The target was the inhibitor of g-type lysozyme from Escherichia coli.

Target sequence (residues cited without a prefix): AGKNVNVEFRKGHSSAQYSGEIKGYDYDTYTFYAKKGQKVHVSISNEGADTYLFGPGIDDSVDLSRYSPELDSHGQYSLPASGKYELRVLQTRNDARKNKTKKYNVDIQIK

Starting antibody Fv (heavy chain H: and light chain L:, each numbered sequentially): VH: QVQLVQSGAEVKKPGSSVKVSCKASGGTINSKAASWVRQAPGQGLEYLGWINIDTGITKYNEKFKGRVTITADKSTSTAYMELSSLRSEDTAVYYCARGLLGSATSRSGVYWGQGTMVTVSS VL: DVVMTQSPLSLPVTLGQPASISCRSSQSLLLINNHYWLYWFQQRPGQSPRRLIYKASERSSGVPDRFSGSGSGTDFTLKISRVEAEDVGVYYCMQNDNRLPTFGQGTKLEIK

Predicted starting complex, target first:
Amino acid sequence: AGKNVNVEFRKGHSSAQYSGEIKGYDYDTYTFYAKKGQKVHVSISNEGADTYLFGPGIDDSVDLSRYSPELDSHGQYSLPASGKYELRVLQTRNDARKNKTKKYNVDIQIK
Amino acid sequence: QVQLVQSGAEVKKPGSSVKVSCKASGGTINSKAASWVRQAPGQGLEYLGWINIDTGITKYNEKFKGRVTITADKSTSTAYMELSSLRSEDTAVYYCARGLLGSATSRSGVYWGQGTMVTVSS
Amino acid sequence: DVVMTQSPLSLPVTLGQPASISCRSSQSLLLINNHYWLYWFQQRPGQSPRRLIYKASERSSGVPDRFSGSGSGTDFTLKISRVEAEDVGVYYCMQNDNRLPTFGQGTKLEIK
């Protein structure tokens, strides 16, 4: 399994940046707490890495990639409930099956 | 009630283009993606592509990339599909759909338009 | 692309008897949470499709409990425990990986 990170924002900032590396079916997890109605925006440097959000009010997962059918006109996702969320960074099924390694930079913004 | 209402049937000549509309009304649809699916007479369902109505981002089935253009007008809750360089094998019923994509928000409804027959003949 | 292959393509069934439709994917459909993004649709003659099953095994609202879905990995099955006249139509499996969904070829269910 990959790493687990508690997201930390610097004073006066609403975004945080992380780097990571995933191999095969492993995934990195970024955990944060948020309130209902807050907006999440995620950008990632590697198109072969996907970002999925899990948490309260989400039945399964929400794709947060720029190509997601879930984003609003500002590229954001409105959180359906207050509580603990996990953002998972993983690679595609095809790449995971080939046991590839992906390096990435991820920017997580919560407003 | 959520409804997806499509534009009427079209008869087209080979080499021309067709643009089909799909207007959503009557309720809240959680999914922002509008999908287009077609079905040739006696044949199965074939996915064409989708648009996120809010962002304008599209994805197309590679088979149709270059001939299909999917657009949306957010202010009227209407999605459009345009298919160019029509051939006789493009004769089909064209459906719009909402709720086929996105999160596996399992209890969300899947909504289909009534279908638009497009006939391509000389 | 994920190719979905259905079997059989034609399924004549006696009223009141069970029916079973197979769907096989060219790649595993698992995501990181072990949920399968695999769906079953019913299309009655002259109508738009209707979703029956999502997550491989969950019935959509209003779908009778005689319909059930199962499977894992690459092999999935739709079962109808007791076929009724209203079940006539074509059944499609579909995978949804959020990049581009693909349908199986369809299985035409008929009353013999």
């Amino acid at each position: 399994a990959g790493k687990n990170v508690n997201v930390e924002f610097r004073k006066g900032h609403s975004s945080a940046q992380y780097s990571g590396e995933i191999k095969g079916y492993d995934y990195d997890t970024y955990t944060f707490y948020a309130k209902k109605g807050q907006k999440v925006h995620v950008s990632i440097s590697n198109e072969g890495a996907d970002t999925y959000l899990f948490g309260p009010g989400i039945d399964d997962s929400v794709d947060l990639s720029r190509y997601s059918p879930e984003l609003d006109s500002h590229g954001q996702y409105s959180l359906p409930a207050s509580g603990k969320y996990e953002l998972r960074v993983l690679q595609t099924r095809n790449d995971a099956r080939k046991n590839k390694t992906k390096k990435y930079n991820v920017d997580i913004q919560i407003k | 009630q959520v409804q997806l209402v499509q534009s009427g049937a079209e008869v087209k000549k080979p080499g021309s283009s067709v643009k089909v509309s799909c207007k959503a009304s009557g309720g809240t649809i959680n999914s922002k993606a509008a999908s287009w699916v077609r079905q040739a007479p006696g044949q199965g369902l074939e996915y064409l592509g989708w648009i996120n109505i809010d962002t304008g981002i599209t994805k197309y089935n590679e088979k149709f990339k270059g001939r299909v253009t999917i657009t949306a007008d957010k202010s009227t809750s209407t999605a459009y599909m345009e298919l160019s360089s029509l051939r006789s094998e493009d004769t089909a019923v064209y459906y719009c759909a909402r709720g086929l994509l996105g999160s596996a928000t399992s209890r969300s409804g899947v909504y289909w338009g009534q279908g638009t027959m497009v006939t391509v003949s000389s | 692309d994920v190719v979905m292959t259905q079997s059989p393509l034609s399924l004549p069934v006696t009223l009141g008897q069970p029916a079973s439709i197979s769907c096989r994917s060219s790649q595993s459909l698992l995501l990181i949470n072990n949920h399968y993004w695999l769906y079953w649709f019913q299309q009655r003659p002259g109508q738009s499709p209707r979703r029956l099953i999502y997550k491989a095994s969950e019935r959509s609202s209003g779908v009778p409990d005689r319909f059930s879905g199962s499977g894992s990995g690459t092999d999935f099955t739709l079962k109808i425990s007791r076929v009724e006249a209203e079940d006539v139509g074509v059944y499609y499996c579909m995978q949804n990986d959020n990049r581009l969904p693909t349908f199986g070829q369809g299985t035409k269910l008929e009353i013999k």

All structures and effects on binding described here were predicted by computation, and none was measured.

## Candidate 1: CDR-H2 and CDR-H3

H:T55H/H:T105I was predicted to impair binding. In the starting design, H:T55 lay against L71, while H:T105 only grazed D59. The edited antibody could not be placed reliably, so its contacts were unknown. Both replacements added bulk, but neither could be blamed alone, and the starting design remained the parent sequence.

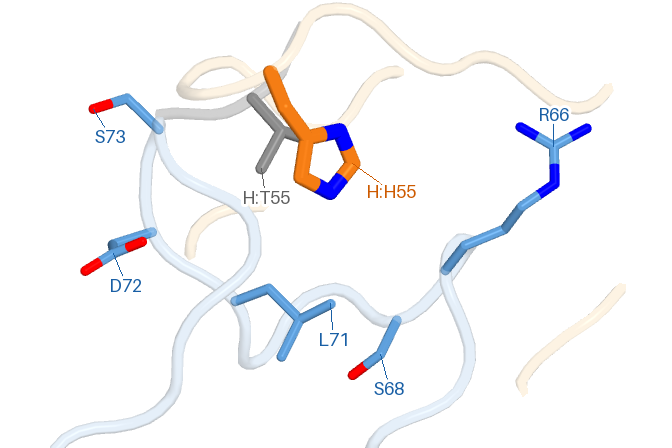
H:T55H near R66, S68 and L71, with the old side chain in gray, the new one in orange and target residues in blue. The close-ups each come from a single predicted structure, whose polar contacts are dashed; some don't hold up in repeat predictions, and the text doesn't count them.

## Candidate 2: Neighbours in CDR-H3

H:S106R/H:R107N left predicted binding about the same and was not kept. Both original residues merely brushed D59, and neither replacement held a lasting contact. Moving the positive charge one position along the loop probably mattered little because this stretch was only loosely engaged.

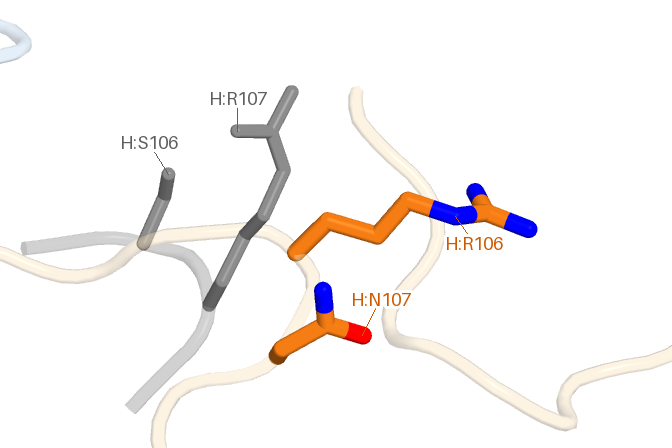
H:S106R/H:R107N, with the old binder superimposed on the new pose and no target residue close enough to draw.

## Candidate 3: Proline in CDR-H1

H:K32P gave a poorer predicted binder and was dropped. The lysine had rested along E70, L71 and D72 in a target loop, whereas the proline variant had no dependable pose. Proline has less reach and restricts the backbone, either of which might have disturbed this edge of the interface.

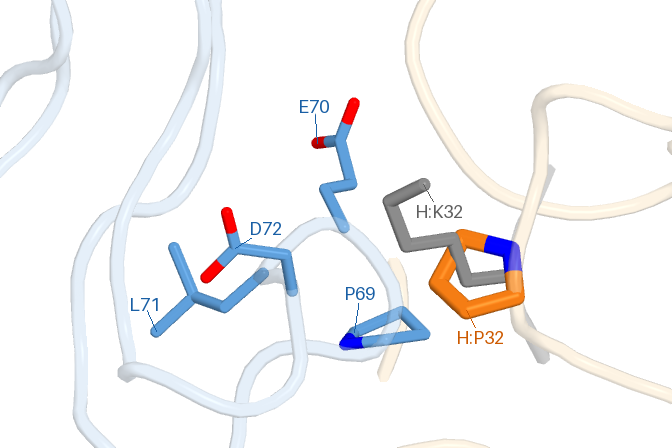
H:K32P beside P69, E70, L71 and D72.

## Candidate 4: Polar positions in CDR-H2

The predicted effect of H:N52F/H:D54S was strongly negative, and the parent sequence stood. H:N52 had hydrogen-bonded to the backbone of S68 and L71 while leaning on P69, and H:D54 had touched D72 and S73. No trustworthy pose emerged after the edits. Phenylalanine cannot replace an amide's hydrogen bonds, a plausible cause, although the serine may also have contributed.

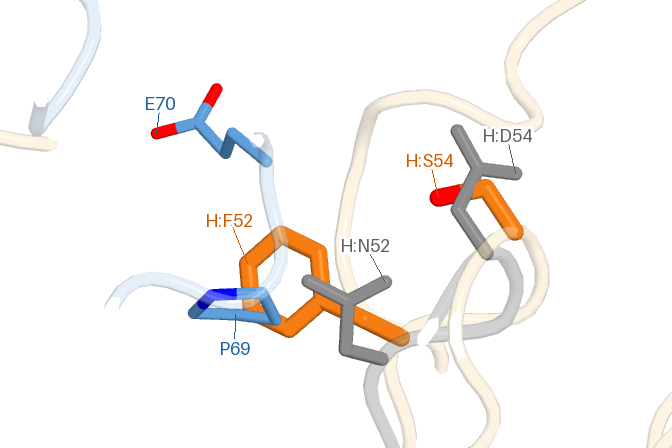
H:N52F/H:D54S near P69 and E70, with the old binder superimposed on the new pose.

## Candidate 5: Light-chain charges

With L:S28D/L:N98R, predicted binding was essentially unchanged, and neither edit was retained. L:N98 had no regular partner, but the arginine hydrogen-bonded to S61, lay against D63 and formed a salt bridge with E70. Meanwhile, the backbone hydrogen bond from L:S28 to R93 disappeared, leaving the aspartate skimming Y25 and R93. Gains and losses may have cancelled.

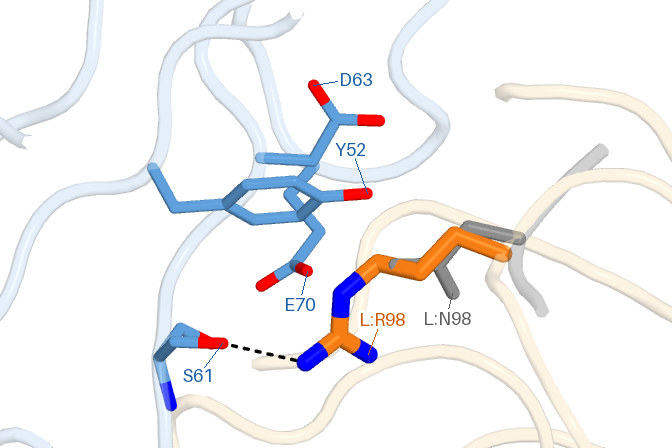
L:N98R among Y52, S61, D63 and E70.

## Candidate 6: Branched side chains

H:K32I/H:W50V had a roughly neutral predicted effect and was set aside. H:I32 met R66 and S73 in place of the lysine's E70, L71 and D72, while H:V50 met Y67 where tryptophan had covered P69. The pose shifted, and H:N52 exchanged the backbone of S68 and L71 for that of R66. The result therefore said little about whether the original pose could accommodate either edit.

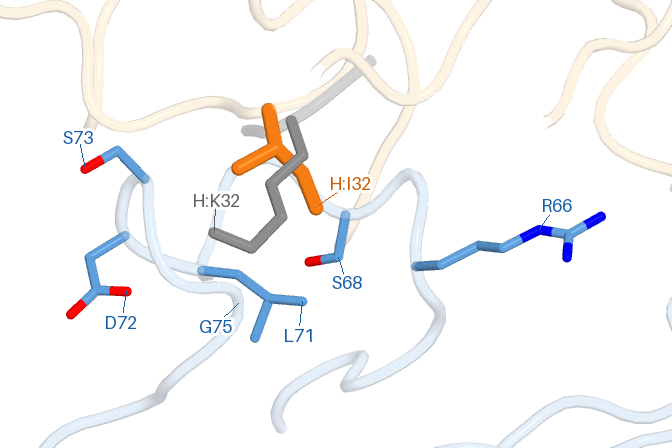
H:K32I near R66, L71, D72 and S73, with the old binder superimposed on the new pose.

## Candidate 7: An aromatic ring in CDR-L1

L:L30F was predicted to improve binding and entered the parent sequence. Leucine had scarcely reached R93, in a target helix. Phenylalanine packed against it and also hydrogen-bonded to it through its own backbone. A flat ring suits an arginine side chain, which may explain the gain. Elsewhere, H:N52 added a hydrogen bond to the P69 backbone and H:S103 engaged D60, although L:D97 lost its salt bridge to R93.

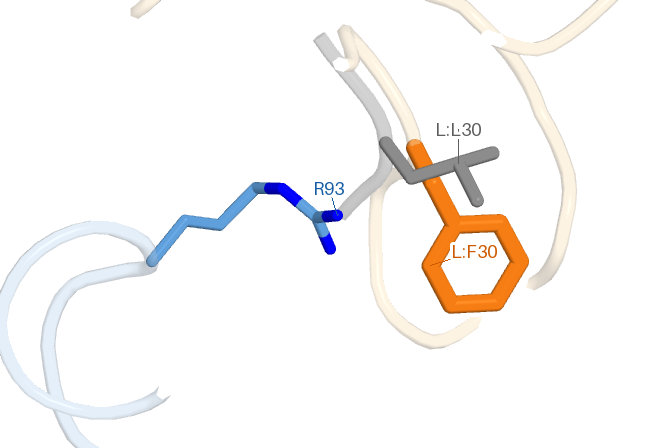
L:L30F next to R93.

## Candidate 8: Proline in a new background

H:K32P, now alongside L:F30, probably made a poorer predicted binder and was not adopted. Proline kept the lysine's contact with E70 but lost L71 and D72, and L:F30 no longer lay against R93. Though uncertain, the result agreed with the earlier suggestion that proline fitted this loop poorly.

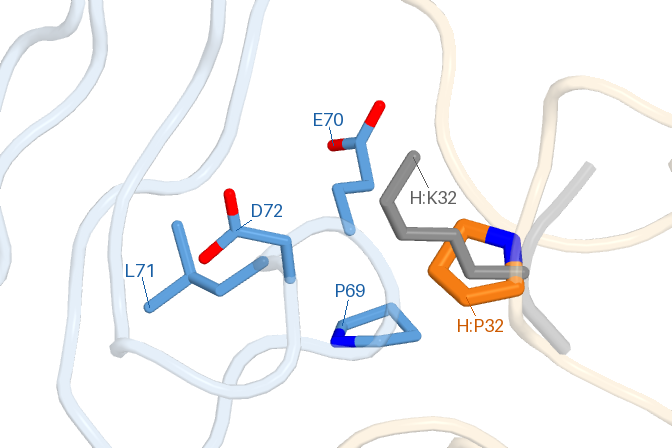
H:K32P with the target stretch from P69 to D72.

## Candidate 9: CDR-L1 and CDR-L3

L:N33D/L:D97L produced a better predicted binder, and both edits were carried forward. L:N33 had rested on F54, whereas the aspartate formed a salt bridge with R88, on a target strand, and a hydrogen bond with Y27. L:D97, by then only grazing Y52, became a leucine nestled against R93. In effect, a negative charge moved from a site where it lacked a partner to one where it had one. Either edit, or both, could have supplied the benefit.

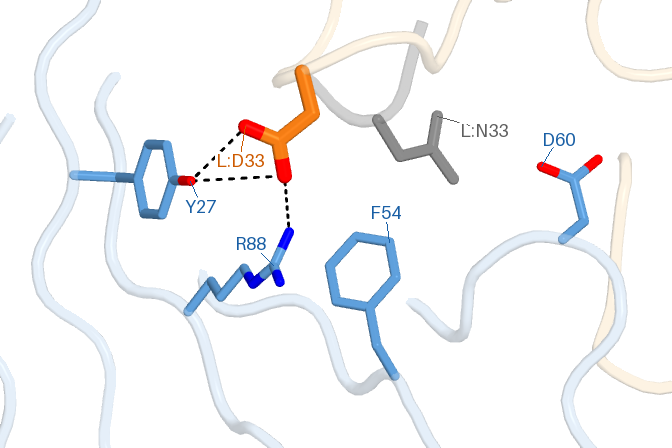
L:N33D with Y27, F54, D60 and R88.

## Candidate 10: Serine in CDR-H2

By the model, H:N52S made the antibody less likely to bind, so asparagine stayed. It had hydrogen-bonded to the backbone of S68, P69 and L71, while serine made only glancing contact with P69 and L71. The hydroxyl was presumably too short to stand in for the amide, which can both donate and accept hydrogen bonds across the loop. This also fitted the earlier candidate containing H:N52F.

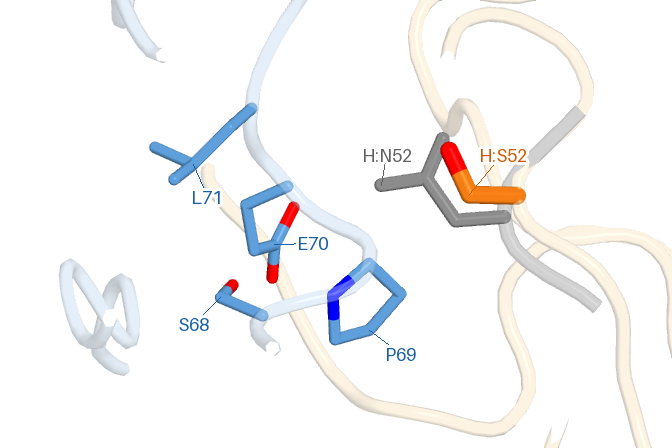
H:N52S beside S68, P69, E70 and L71.

## Candidate 11: Serine in CDR-L3

L:N96S had a negative predicted effect and was discarded. Neither residue made sustained contact with the target, so direct contacts did not explain the result. L:D33 lost its hydrogen bond to Y27 and L:H35 its contact with S61, hinting that the asparagine helped position CDR-L1.

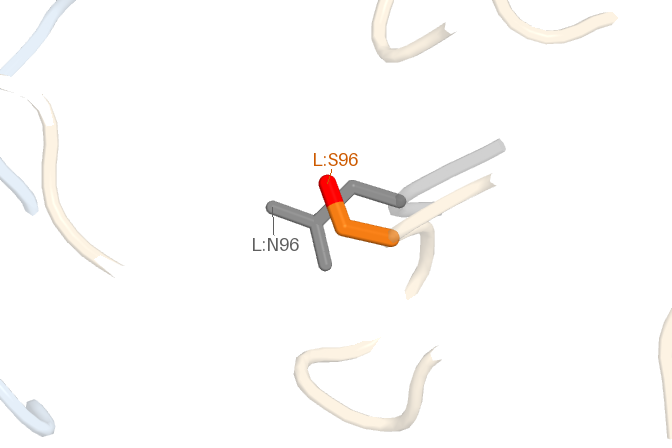
L:N96S, with no target residue near enough to show.

## Candidate 12: Glycine in CDR-H3

The H:R107G candidate was predicted to bind worse, leaving the parent sequence intact. By this stage H:R107 lay against D59 and hydrogen-bonded to it through its own backbone, whereas glycine hardly reached it. Replacing this arginine had been tolerated in candidate 2, but the contact was marginal then, and another arginine was introduced next door. Here, lost packing or greater loop flexibility may have been responsible.

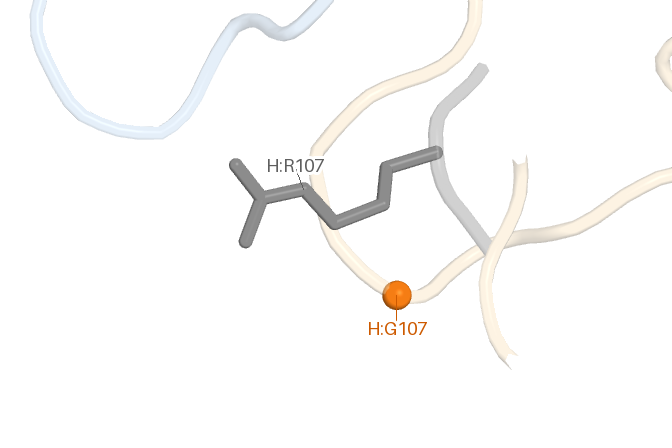
H:R107G, with the old binder overlaid on the new pose and no target residue within drawing range.

## Candidate 13: Ring size in CDR-L1

L:W37F had a positive predicted effect and joined the parent sequence. Tryptophan had contacted Y52 and R93, and phenylalanine kept only Y52, so the contacts offered no clear explanation. The tryptophan's original hydrogen bond to D60 had already gone, and perhaps the smaller ring simply fitted more comfortably.

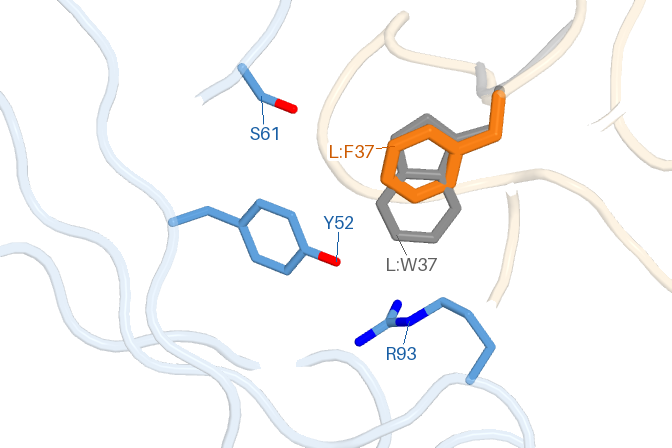
L:W37F near Y52, S61 and R93.

## Candidate 14: Around D60

H:S103H/L:H35R yielded a far poorer predicted binder and was rejected. H:S103 had paired backbone to backbone with D60, while L:H35 had hydrogen-bonded to D60 and touched S61. The new H:H103 hydrogen-bonded to D60, S61 and E70, and L:R35 reached F54 and formed a salt bridge with D60.

These contacts looked attractive, but H:A104 lost its backbone pairing with D59 and H:S106 its hydrogen bond to D60. Larger side chains may have disrupted a closely fitted network, though the contacts alone did not account for so large a penalty, and neither edit was tested separately.

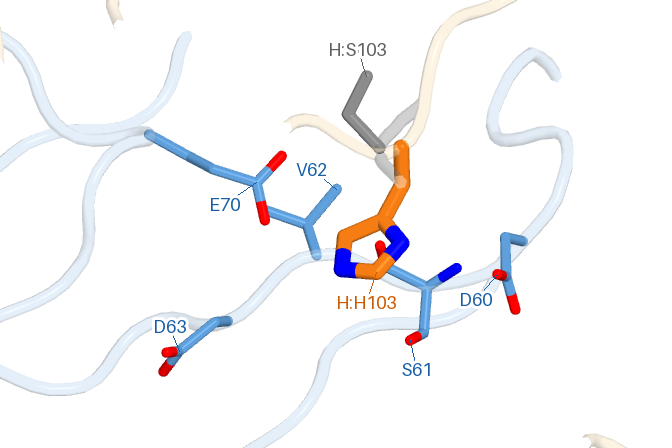
H:S103H among D60, S61, V62, D63 and E70.

## Candidate 15: Serine in CDR-L1

L:I32S was predicted to impair binding, and isoleucine was retained. It had nestled among Y27 and the strand residues F54, R88 and L90. Serine still touched Y27 and hydrogen-bonded to R88, but gave up F54 and L90. A polar contact apparently could not compensate for uncovering this largely hydrophobic patch.

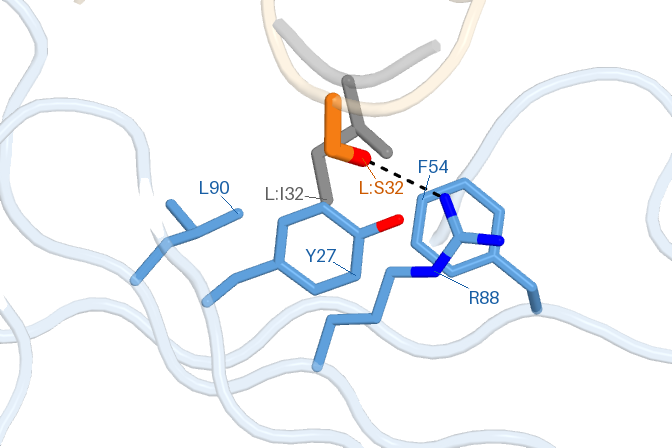
L:I32S with Y27, F54, R88 and L90.

## What the predictions favored

The highest-ranked variant was candidate 13, carrying L:L30F/L:N33D/L:W37F/L:D97L with an unchanged heavy chain. It was a far better predicted binder than the starting design, and its interface was modelled with confidence.

Final sequence: VH: QVQLVQSGAEVKKPGSSVKVSCKASGGTINSKAASWVRQAPGQGLEYLGWINIDTGITKYNEKFKGRVTITADKSTSTAYMELSSLRSEDTAVYYCARGLLGSATSRSGVYWGQGTMVTVSS VL: DVVMTQSPLSLPVTLGQPASISCRSSQSLFLIDNHYFLYWFQQRPGQSPRRLIYKASERSSGVPDRFSGSGSGTDFTLKISRVEAEDVGVYYCMQNLNRLPTFGQGTKLEIK

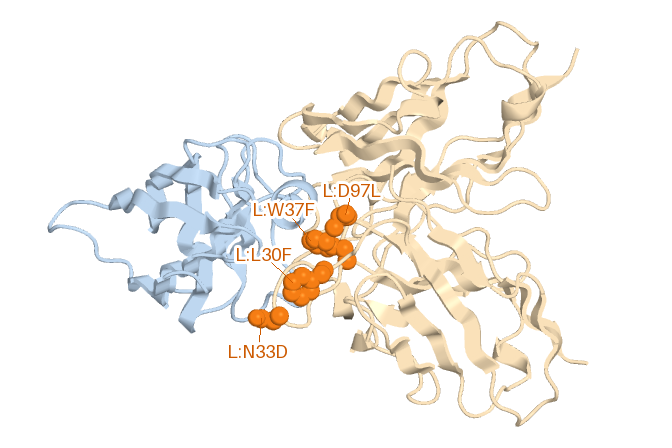
The final complex, with the target in pale blue, the binder in pale orange and side chains differing from the start as orange spheres.

On the target's strands and neighbouring helix, the predictions favored hydrophobic coverage with a well-placed charge: L:I32 over F54 and L90, L:L31 and L:F37 against Y52, and the jointly introduced L:D33 and L:L97 at R88 and R93, respectively. L:F30 was preferred to leucine, although its R93 contact did not persist in the final complex.

Along the target's long loop, they favored compact hydrogen-bonding residues. H:N52 supplied an amide to the backbone around P69, which was flanked by H:W50 and H:L101. H:S103, H:A104, H:S106 and L:H35 fitted around D59 and D60, supported by H:R107, L:Y39 and L:K55, while L:R99 paired with D50 and D63.

The predictions argued against proline at H:32, glycine at H:107, serine at H:52, L:32 or L:96, and enlarging H:103 and L:35 together. Overall, they favored edits that preserved the existing fit, and an added salt bridge or hydrogen bond did not by itself ensure better predicted binding.